Round by round: a two-helix minibinder on a Litorimonas four-helix bundle

The target is a four-helix-bundle protein of the PA2169 family, from Litorimonas; the sequence used here may be one domain of it. The binder is a minibinder of 63 residues whose two helices lie against the target.

The target sequence: MSQTPPAETQIQINILNDITQTMIDSYNGYKTCLQDFQNDNALYVRFTERANSRSQIISEFQSAVEELGGEPKTEGSISGAAHRGLIKFTTLFQDDAKAACQAIDDGEAFLAEKIKEALRTPELLPRTETLLNKALKGAQQGELFANVLESSL

The starting binder: MTENERRVAKWRRRLRDQRNLLRAFETNGKLTPATRAAIEAYIGMLLRLIEPGERHIREEAAA

Predicted complex (target, then binder):
């Protein structure tokens, strides 16, 4: 009687954790912007909504990793930390709302591309595929949000 | 202009802007290691968006 091979389970874990790490980077990007938007109520509310939505999806990915027997990612990447530093820099020295929106827009597009690549994996479990599609819709909404907001500034 | 063409044009414009920003800070002597790392990470991300985007455009033109 055969069981699911550990390699296929590890593929699910690796994909979910890679996307989790990228989503944590995006979440931290939104939080960085909030530190600088406390005096702009409209931007603060909108970015809080994005951060909360991202955090909920991150938790779902982390739970799925745990259910598969993996160790969920809880921290962002080094590249994400460098990107957050750029957001803080542009906030201090440039037209901050527009630059922050551009950086968020591109970060969301990058997340969406990573998820699309992951969805091409031929042996995804149904739960993994469902979560990836949910995260993809979230990244695409984040890209639309940032692009529209940038255009209004 | 196709959607893929519009997106790649946007990313190439932002890439150019980041390269210009890096040069401006180098010229003004204000480039810290942290700021360099941040700008270079963003440039790297933009390049990783542009490459598949240009491939999609070529595929659309060949269809």
């Amino acid at each position: 009687m055969s069981q699911t091979p550990p390699a296929e389970t590890q593929i699910q874990i690796n994909i979910l954790n890679d996307i989790t790490q990228t989503m944590i980077d995006s979440y931290n990007g939104y939080k960085t912007c909030l530190q600088d938007f406390q005096n702009d109520n409209a931007l603060y509310v909108r970015f809080t909504e994005r951060a909360n939505s991202r955090s909920q999806i991150i938790s779902e990915f982390q739970s799925a990793v745990e259910e598969l027997g993996g160790e969920p990612k809880t921290e962002g990447s080094i590249s994400g930390a460098a990107h957050r530093g750029l957001i803080k820099f542009t906030t201090l020295f440039q037209d901050d709302a527009k630059a922050a929106c551009q950086a968020i827009d591109d970060g969301e597009a990058f997340l969406a591309e990573k998820i699309k690549e992951a969805l091409r994996t031929p042996e995804l479990l149904p739960r993994t595929e469902t979560l990836l599609n949910k995260a993809l819709k979230g990244a695409q909404q984040g890209e639309l949000f940032a692009n529209v907001l940038e255009s209004s500034l | 202009m196709t959607e893929n063409e519009r997106r790649v044009a946007k990313w190439r414009r932002r890439l150019r802007d980041q390269r210009n920003l890096l040069r401006a800070f180098e010229t003004n002597g204000k480039l810290t290691p942290a700021t360099r790392a941040a700008i270079e990470a963003y440039i790297g991300m933009l390049l990783r968006l542009i490459e598949p985007g240009e491939r999609h455009i070529r595929e659309e033109a060949a269809a």

In the starting design, helix 1 of the binder brings a row of basic residues to an acidic part of the target. R7 pairs with the target's E143, K10 with D105, and R14 with D105, D106 and E150, while W11 hydrogen-bonds to D106. Helix 2 is greasier. Its A38, Y42, M45 and L49 pack along a surface that includes the target's A82, L86, A109 and F110. Near the end of helix 1, F25 rests on the target's F89. Every structure and every outcome below is computed, not measured: a structure prediction model judged each change, and no lab has tested any of them. Each round changes the running best, which is replaced only when a variant is predicted to bind better.

The first round makes one swap, L to P at position 46, in the middle of helix 2. It is predicted to impair binding badly. L46 packs on the target's D106 in the starting design, but with P46 the model no longer places the binder with any confidence. A likely reason is that proline disrupts a helix when placed in its middle, so more than one side chain would suffer. The starting design remains the running best.

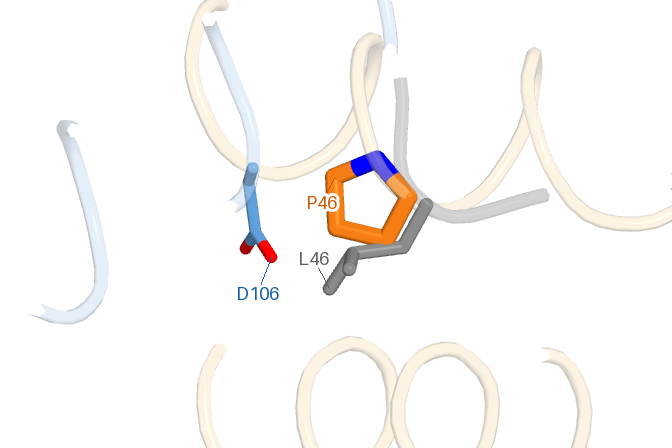
L to P at position 46, with the old side chain in gray, the new one in orange and the target's D106 in blue. These views use one predicted model apiece and draw its polar contacts as dashes; a bond that most other predictions lack is treated as absent in the text.

The second round pairs L to I at position 21, on helix 1, with L to A at position 49, on helix 2. The double variant is far less likely to bind, by the model, and the starting design stays in place. L21 only grazes the target's Q94, whereas L49 packs on D106, A109 and F110. The predicted placement becomes unreliable, perhaps because alanine is too small to fill leucine's place, though the two swaps are not separated here.

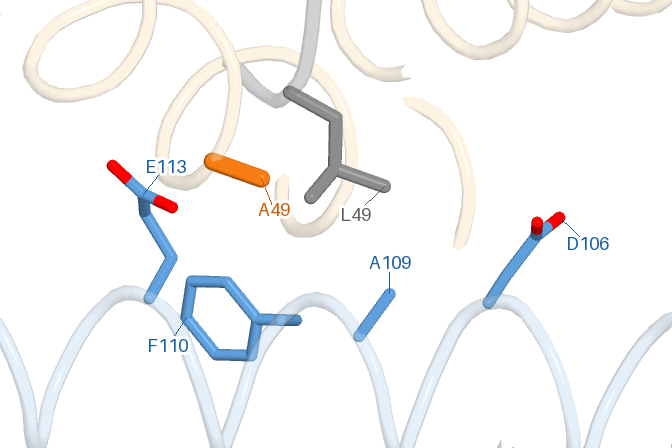
L to A at position 49, shown with the target's D106, A109, F110 and E113.

Another pair follows: W to R at position 11, on the face of helix 1 that meets the target's acids, and L to I at position 49. Together they are predicted to bind better, and this variant becomes the running best. W11 had a hydrogen bond to the target's D106. R11 forms salt bridges with D105, D106 and E143 and hydrogen-bonds to the backbone of D105. I49 keeps the packing that L49 had. The positive charge probably suits this acidic patch, but the round cannot say how much each swap contributes.

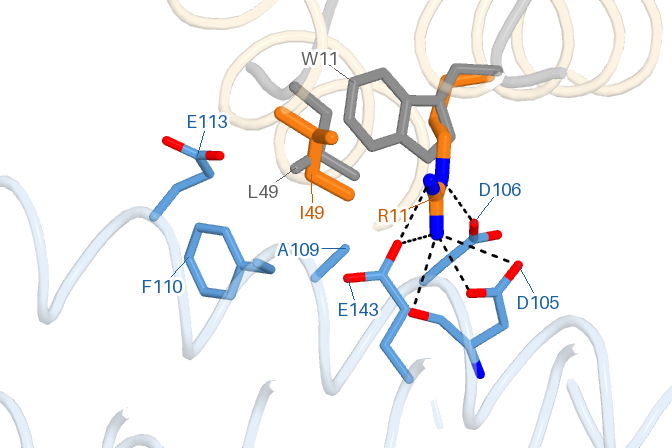
W to R at position 11 and L to I at position 49, with the target's D105, D106, A109, F110, E113 and E143.

Three swaps come next: R to K at position 14, F to M at position 25 and L to A at position 46. The combination is predicted to bind much more weakly, so the running best is unchanged. K14 keeps a salt bridge with the target's D106 but loses those with D105 and E150. M25 and A46 have no lasting contact with the target, and the whole binder shifts. Smaller or less well-matched side chains may loosen its hold, but no single swap can be blamed.

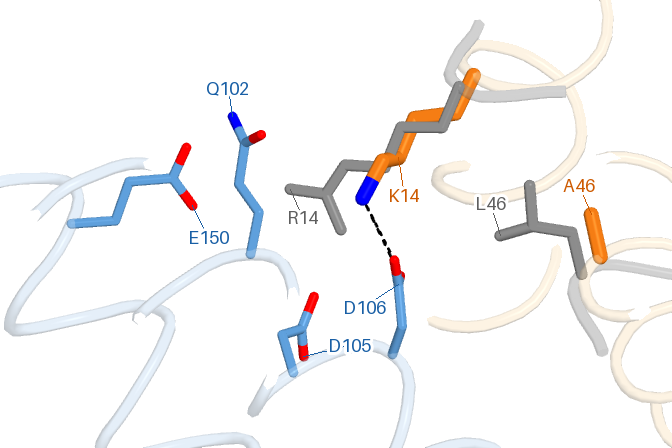
R to K at position 14 and L to A at position 46, with the target's Q102, D105, D106 and E150.

The fifth round tests F to Y at position 25 alone, near the end of helix 1. It is predicted to be harmless, with binding about the same, and the running best stays. F25 packs on the target's F89, and Y25 loses that contact. The model evidently does not depend on it much in this version of the design; the contacts do not show what makes up for the loss.

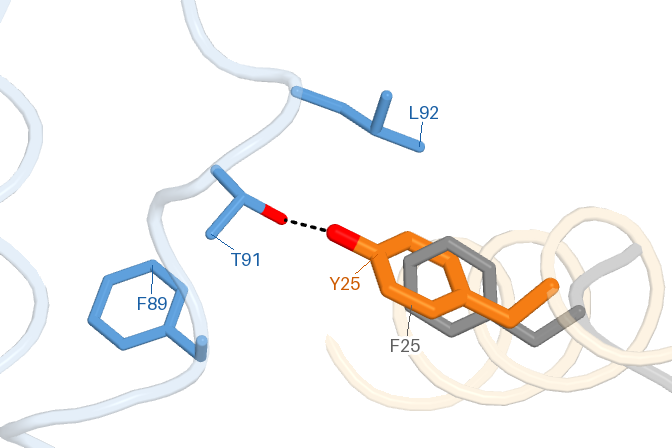
F to Y at position 25, with the target's F89, T91 and L92.

Now three basic residues of helix 1 change at once: K to Y at position 10, R to M at position 11 and R to L at position 14. Binding is predicted to be far worse, and the variant is dropped. All three had salt bridges to target acids, among them D105, D106, E143 and E150. None of the replacements carries a positive charge, which probably explains why the model loses confidence in the placement.

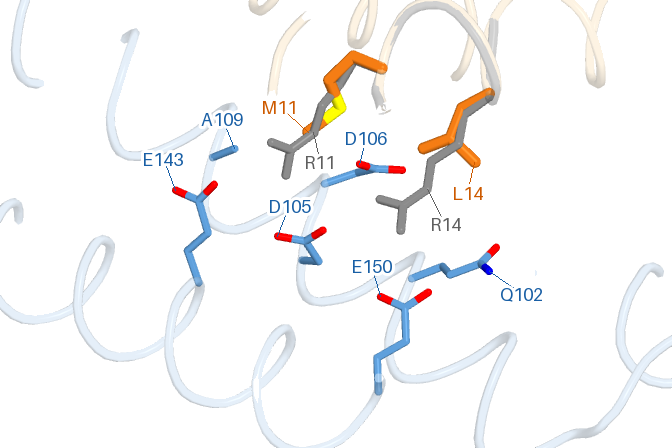
R to L at position 14 and R to M at position 11, laid onto the earlier design's pose, with the target's Q102, D105, D106, A109, E143 and E150.

Position 14 is then changed alone, from R to T. The swap is predicted to be harmful, and the running best holds. R14 packs on the target's Q102 and D106 and forms salt bridges with D105, D106 and E150, while T14 just grazes D106. Nearby, R7 turns to D105 and K10 to E150. These new pairings evidently do not make up for the short, uncharged side chain.

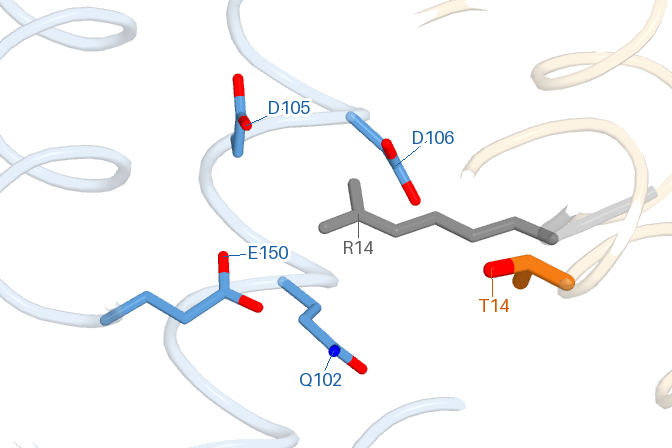
R to T at position 14, with the target's Q102, D105, D106 and E150.

The eighth round swaps R to E at position 11, and nothing else. By the model, this variant is much less likely to bind, so R11 stays. Where R11 pairs with the target's D105, D106 and E143, E11 would bring a negative charge to the same acids. Repulsion is the likely reason that no dependable placement is found.

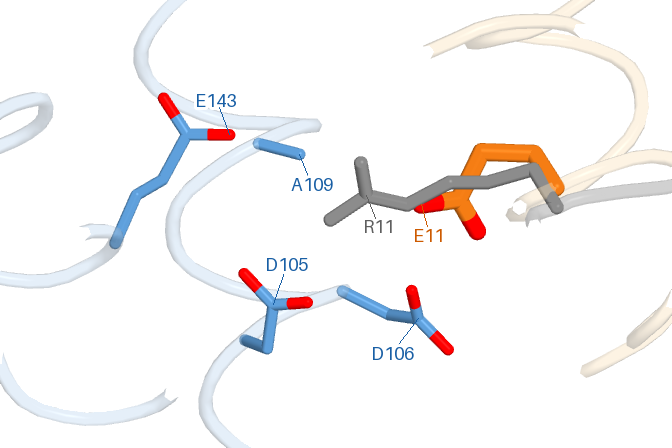
R to E at position 11, with the target's D105, D106, A109 and E143.

Farther along helix 1, Q becomes R at position 18. This single swap is predicted to improve binding, and it is carried forward in the new running best. The contacts offer little explanation. Q18 lightly touches the target's L86, R18 lightly touches L86 and Q102, and R7 even loses its salt bridge with E113. The gain belongs to this swap, but its cause stays open.

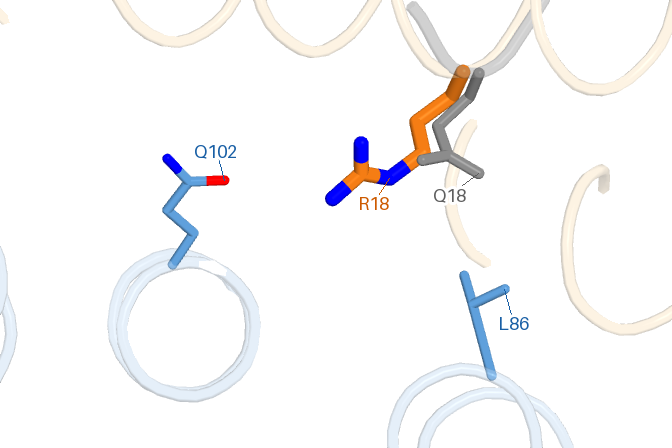
Q to R at position 18, with the target's L86 and Q102.

Helix 2 then takes three swaps: A to G at position 38, I back to L at position 49 and P to V at position 52. The trio is predicted to bind more tightly and becomes the running best. L49 packs on the target's D106, A109 and F110 just as I49 did, and V52 keeps P52's contact with E113. G38 touches the target only lightly, yet F25 now reaches F93, A34 reaches A81 and T35 reaches G85. The smaller residue at 38 may let the chains settle closer, but the gain belongs to the three together.

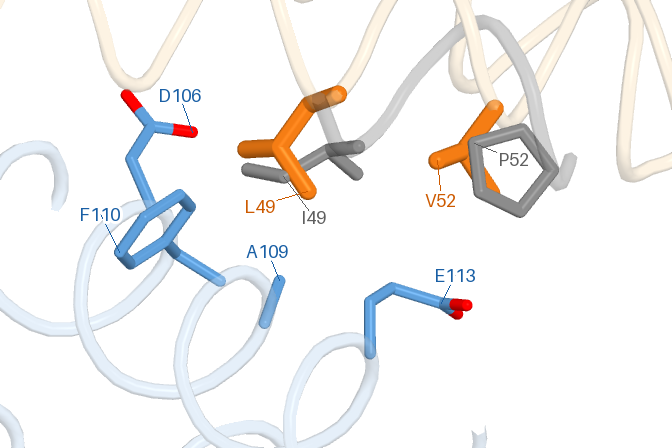
I to L at position 49 and P to V at position 52, with the target's D106, A109, F110 and E113.

Helix 2 changes again, with I to R at position 39, Y to F at position 42 and R to K at position 55. This is predicted to be strongly harmful, and the running best stays put. I39 packs on the target's F89. Y42 packs on L86, A103 and D106 and hydrogen-bonds to D106 and to the backbone of Q102, while R55 sits near the like-charged R120. A charged side chain facing F89 is one plausible problem, but the swaps were not tested apart.

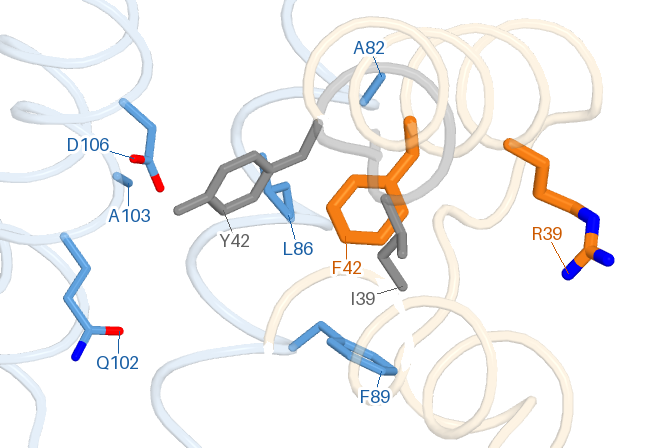
Y to F at position 42 and I to R at position 39, laid onto the earlier design's pose, with the target's A82, L86, F89, Q102, A103 and D106.

Position 14 comes up alone once more, now R to Q. Predicted binding is far worse, and R14 is kept. Q14 still hydrogen-bonds to the target's D106, but the salt bridges with D105, D106 and E150 are gone, and R11 lets go of E143. Losing the positive charge is the likely cause, though that does not explain why glutamine fares worse than threonine did.

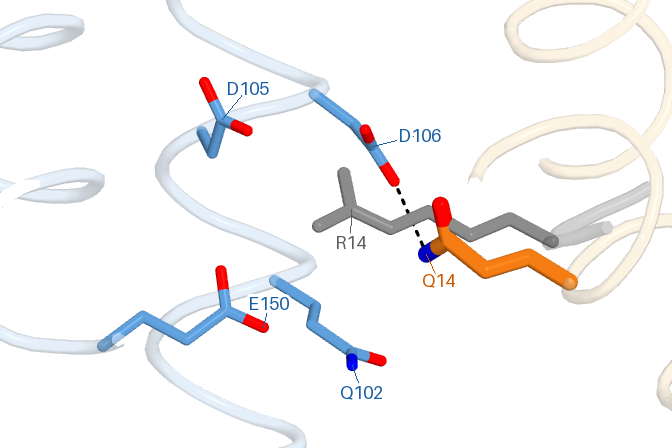
R to Q at position 14, with the target's Q102, D105, D106 and E150.

On helix 2, M becomes Q at position 45 and V becomes I at position 52. The model sees hardly any difference in binding, and the running best is retained. M45 packs on the target's G107 and F110; Q45 keeps only F110. I52 stays against E113, as V52 did. I39 gains a contact with L86 while R11 loses its salt bridge with D105, so small gains and losses may cancel out.

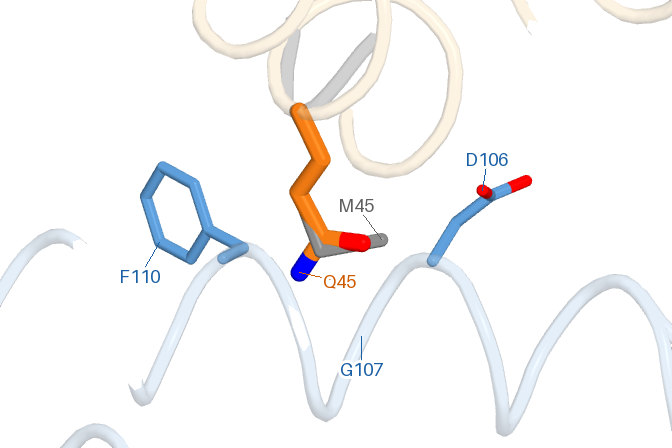
M to Q at position 45, with the target's D106, G107 and F110.

Three more swaps arrive together: K to R at position 10, R to Y at position 14 and L to Y at position 49. The variant is predicted to bind far more weakly and is set aside. R10 keeps the charge that K10 used to pair with the target's D105, but Y14 gives up the charge that met D105, D106 and E150. That loss is a likely contributor. Y49, in place of a leucine that packs on D106, A109 and F110, may also matter.

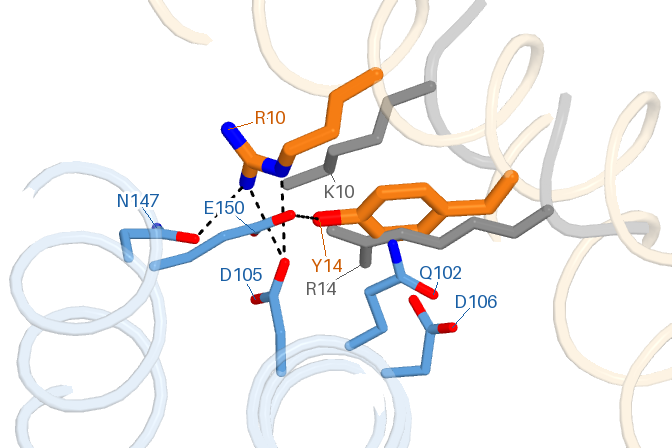
R to Y at position 14 and K to R at position 10, with the target's Q102, D105, D106, N147 and E150.

R to F at position 11 is joined by H to S at position 56, near the end of helix 2. The pair is predicted to impair binding, so neither swap is kept. F11 packs on the target's D106 but cannot form the salt bridges that R11 makes with D105, D106 and E143. H56 had only a faint touch on E113, and S56 has none. The lost charge at 11 is the likelier reason, though not a proven one.

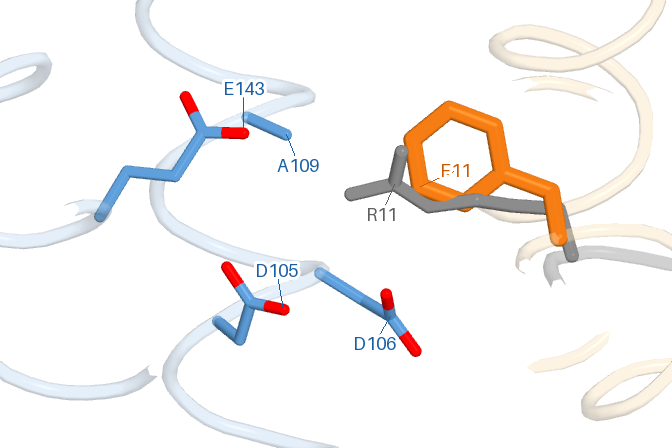
R to F at position 11, with the target's D105, D106, A109 and E143.

Y to H at position 42, on helix 2, is tried alone. Predicted binding is about the same, and the running best keeps its tyrosine. H42 still packs on the target's L86 and D106 and hydrogen-bonds to D106, but it gives up A103 and the backbone of Q102. Histidine is also an aromatic ring that can hydrogen-bond, which may be why the model tolerates it.

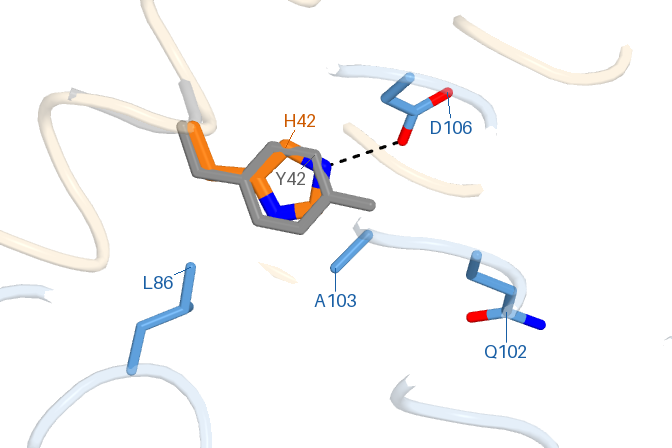
Y to H at position 42, with the target's L86, Q102, A103 and D106.

The next variant combines R to W at position 11, R to M at position 14 and I to T at position 39. It is much less likely to bind, by the model, and the running best remains. Two arginines that pair with the target's acids are gone, and so is the isoleucine that packs on F89. Losing both charges probably weighs heavily, but the share of each swap is unknown.

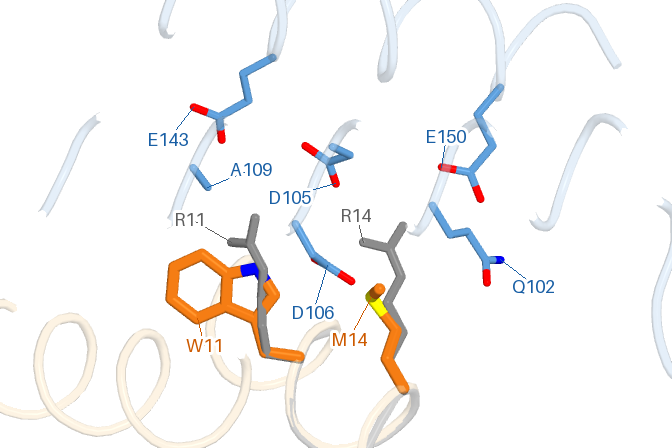
R to M at position 14 and R to W at position 11, laid onto the earlier design's pose, with the target's Q102, D105, D106, A109, E143 and E150.

The last round swaps R to D at position 14, F to K at position 25 and I to F at position 39. Binding is predicted to be much worse, and the running best stands. D14 sits close to the target's D106 with the same charge, K25 grazes T91 where F25 packed on F89, L92 and F93, and F39 moves to L92. The binder shifts, and K10 and R11 lose salt bridges. Repulsion at 14 probably contributes, within a bundle that cannot be untangled.

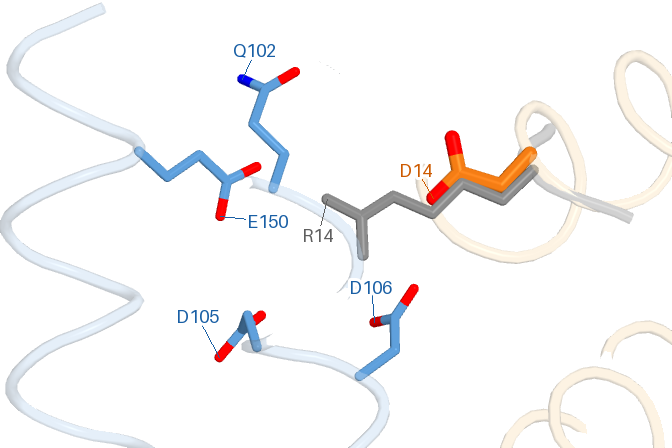
R to D at position 14, with the target's Q102, D105, D106 and E150.

The overall best is therefore the design from the tenth round, which is predicted to bind far better than the start. It differs by R11, R18, G38 and V52.

The final binder: MTENERRVAKRRRRLRDRRNLLRAFETNGKLTPATRAGIEAYIGMLLRLIEVGERHIREEAAA

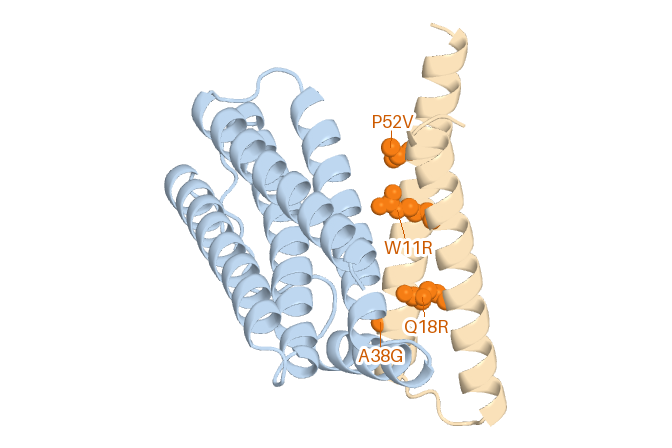
The whole final complex, with the target in pale blue, the binder in pale orange and the side chains that differ from the start as orange spheres.

What the predictions favor most clearly is positive charge on helix 1, facing the target's D105, D106, E143 and E150. Position 14 wants arginine: threonine and glutamine each do worse alone, and every bundle that replaces R14, even with lysine, fails. Position 11 also favors arginine. Glutamate alone is strongly harmful there, and the uncharged replacements appear only in variants that lose ground. K10 looks useful for its salt bridge with D105, but it was never changed alone. Arginine at 18 helps by itself, for reasons the contacts do not reveal.

Helix 2 seems to want side chains that pack. At 49, leucine and isoleucine both appear in improved designs, while alanine and tyrosine appear only in failed combinations. Position 42 accepts tyrosine or histidine, and 25 accepts phenylalanine or tyrosine. Position 45 tolerates glutamine, at least alongside isoleucine at 52. I39 packs on the target's F89, and every bundle that replaces it does badly, though none isolates it. Glycine at 38 and valine at 52 come with a gain whose shares are unknown.

The things to avoid are acidic side chains facing the target's acids, loss of the arginines at 11 and 14, and proline in the middle of helix 2. Where swaps were only tried together, testing them singly would be the most informative step.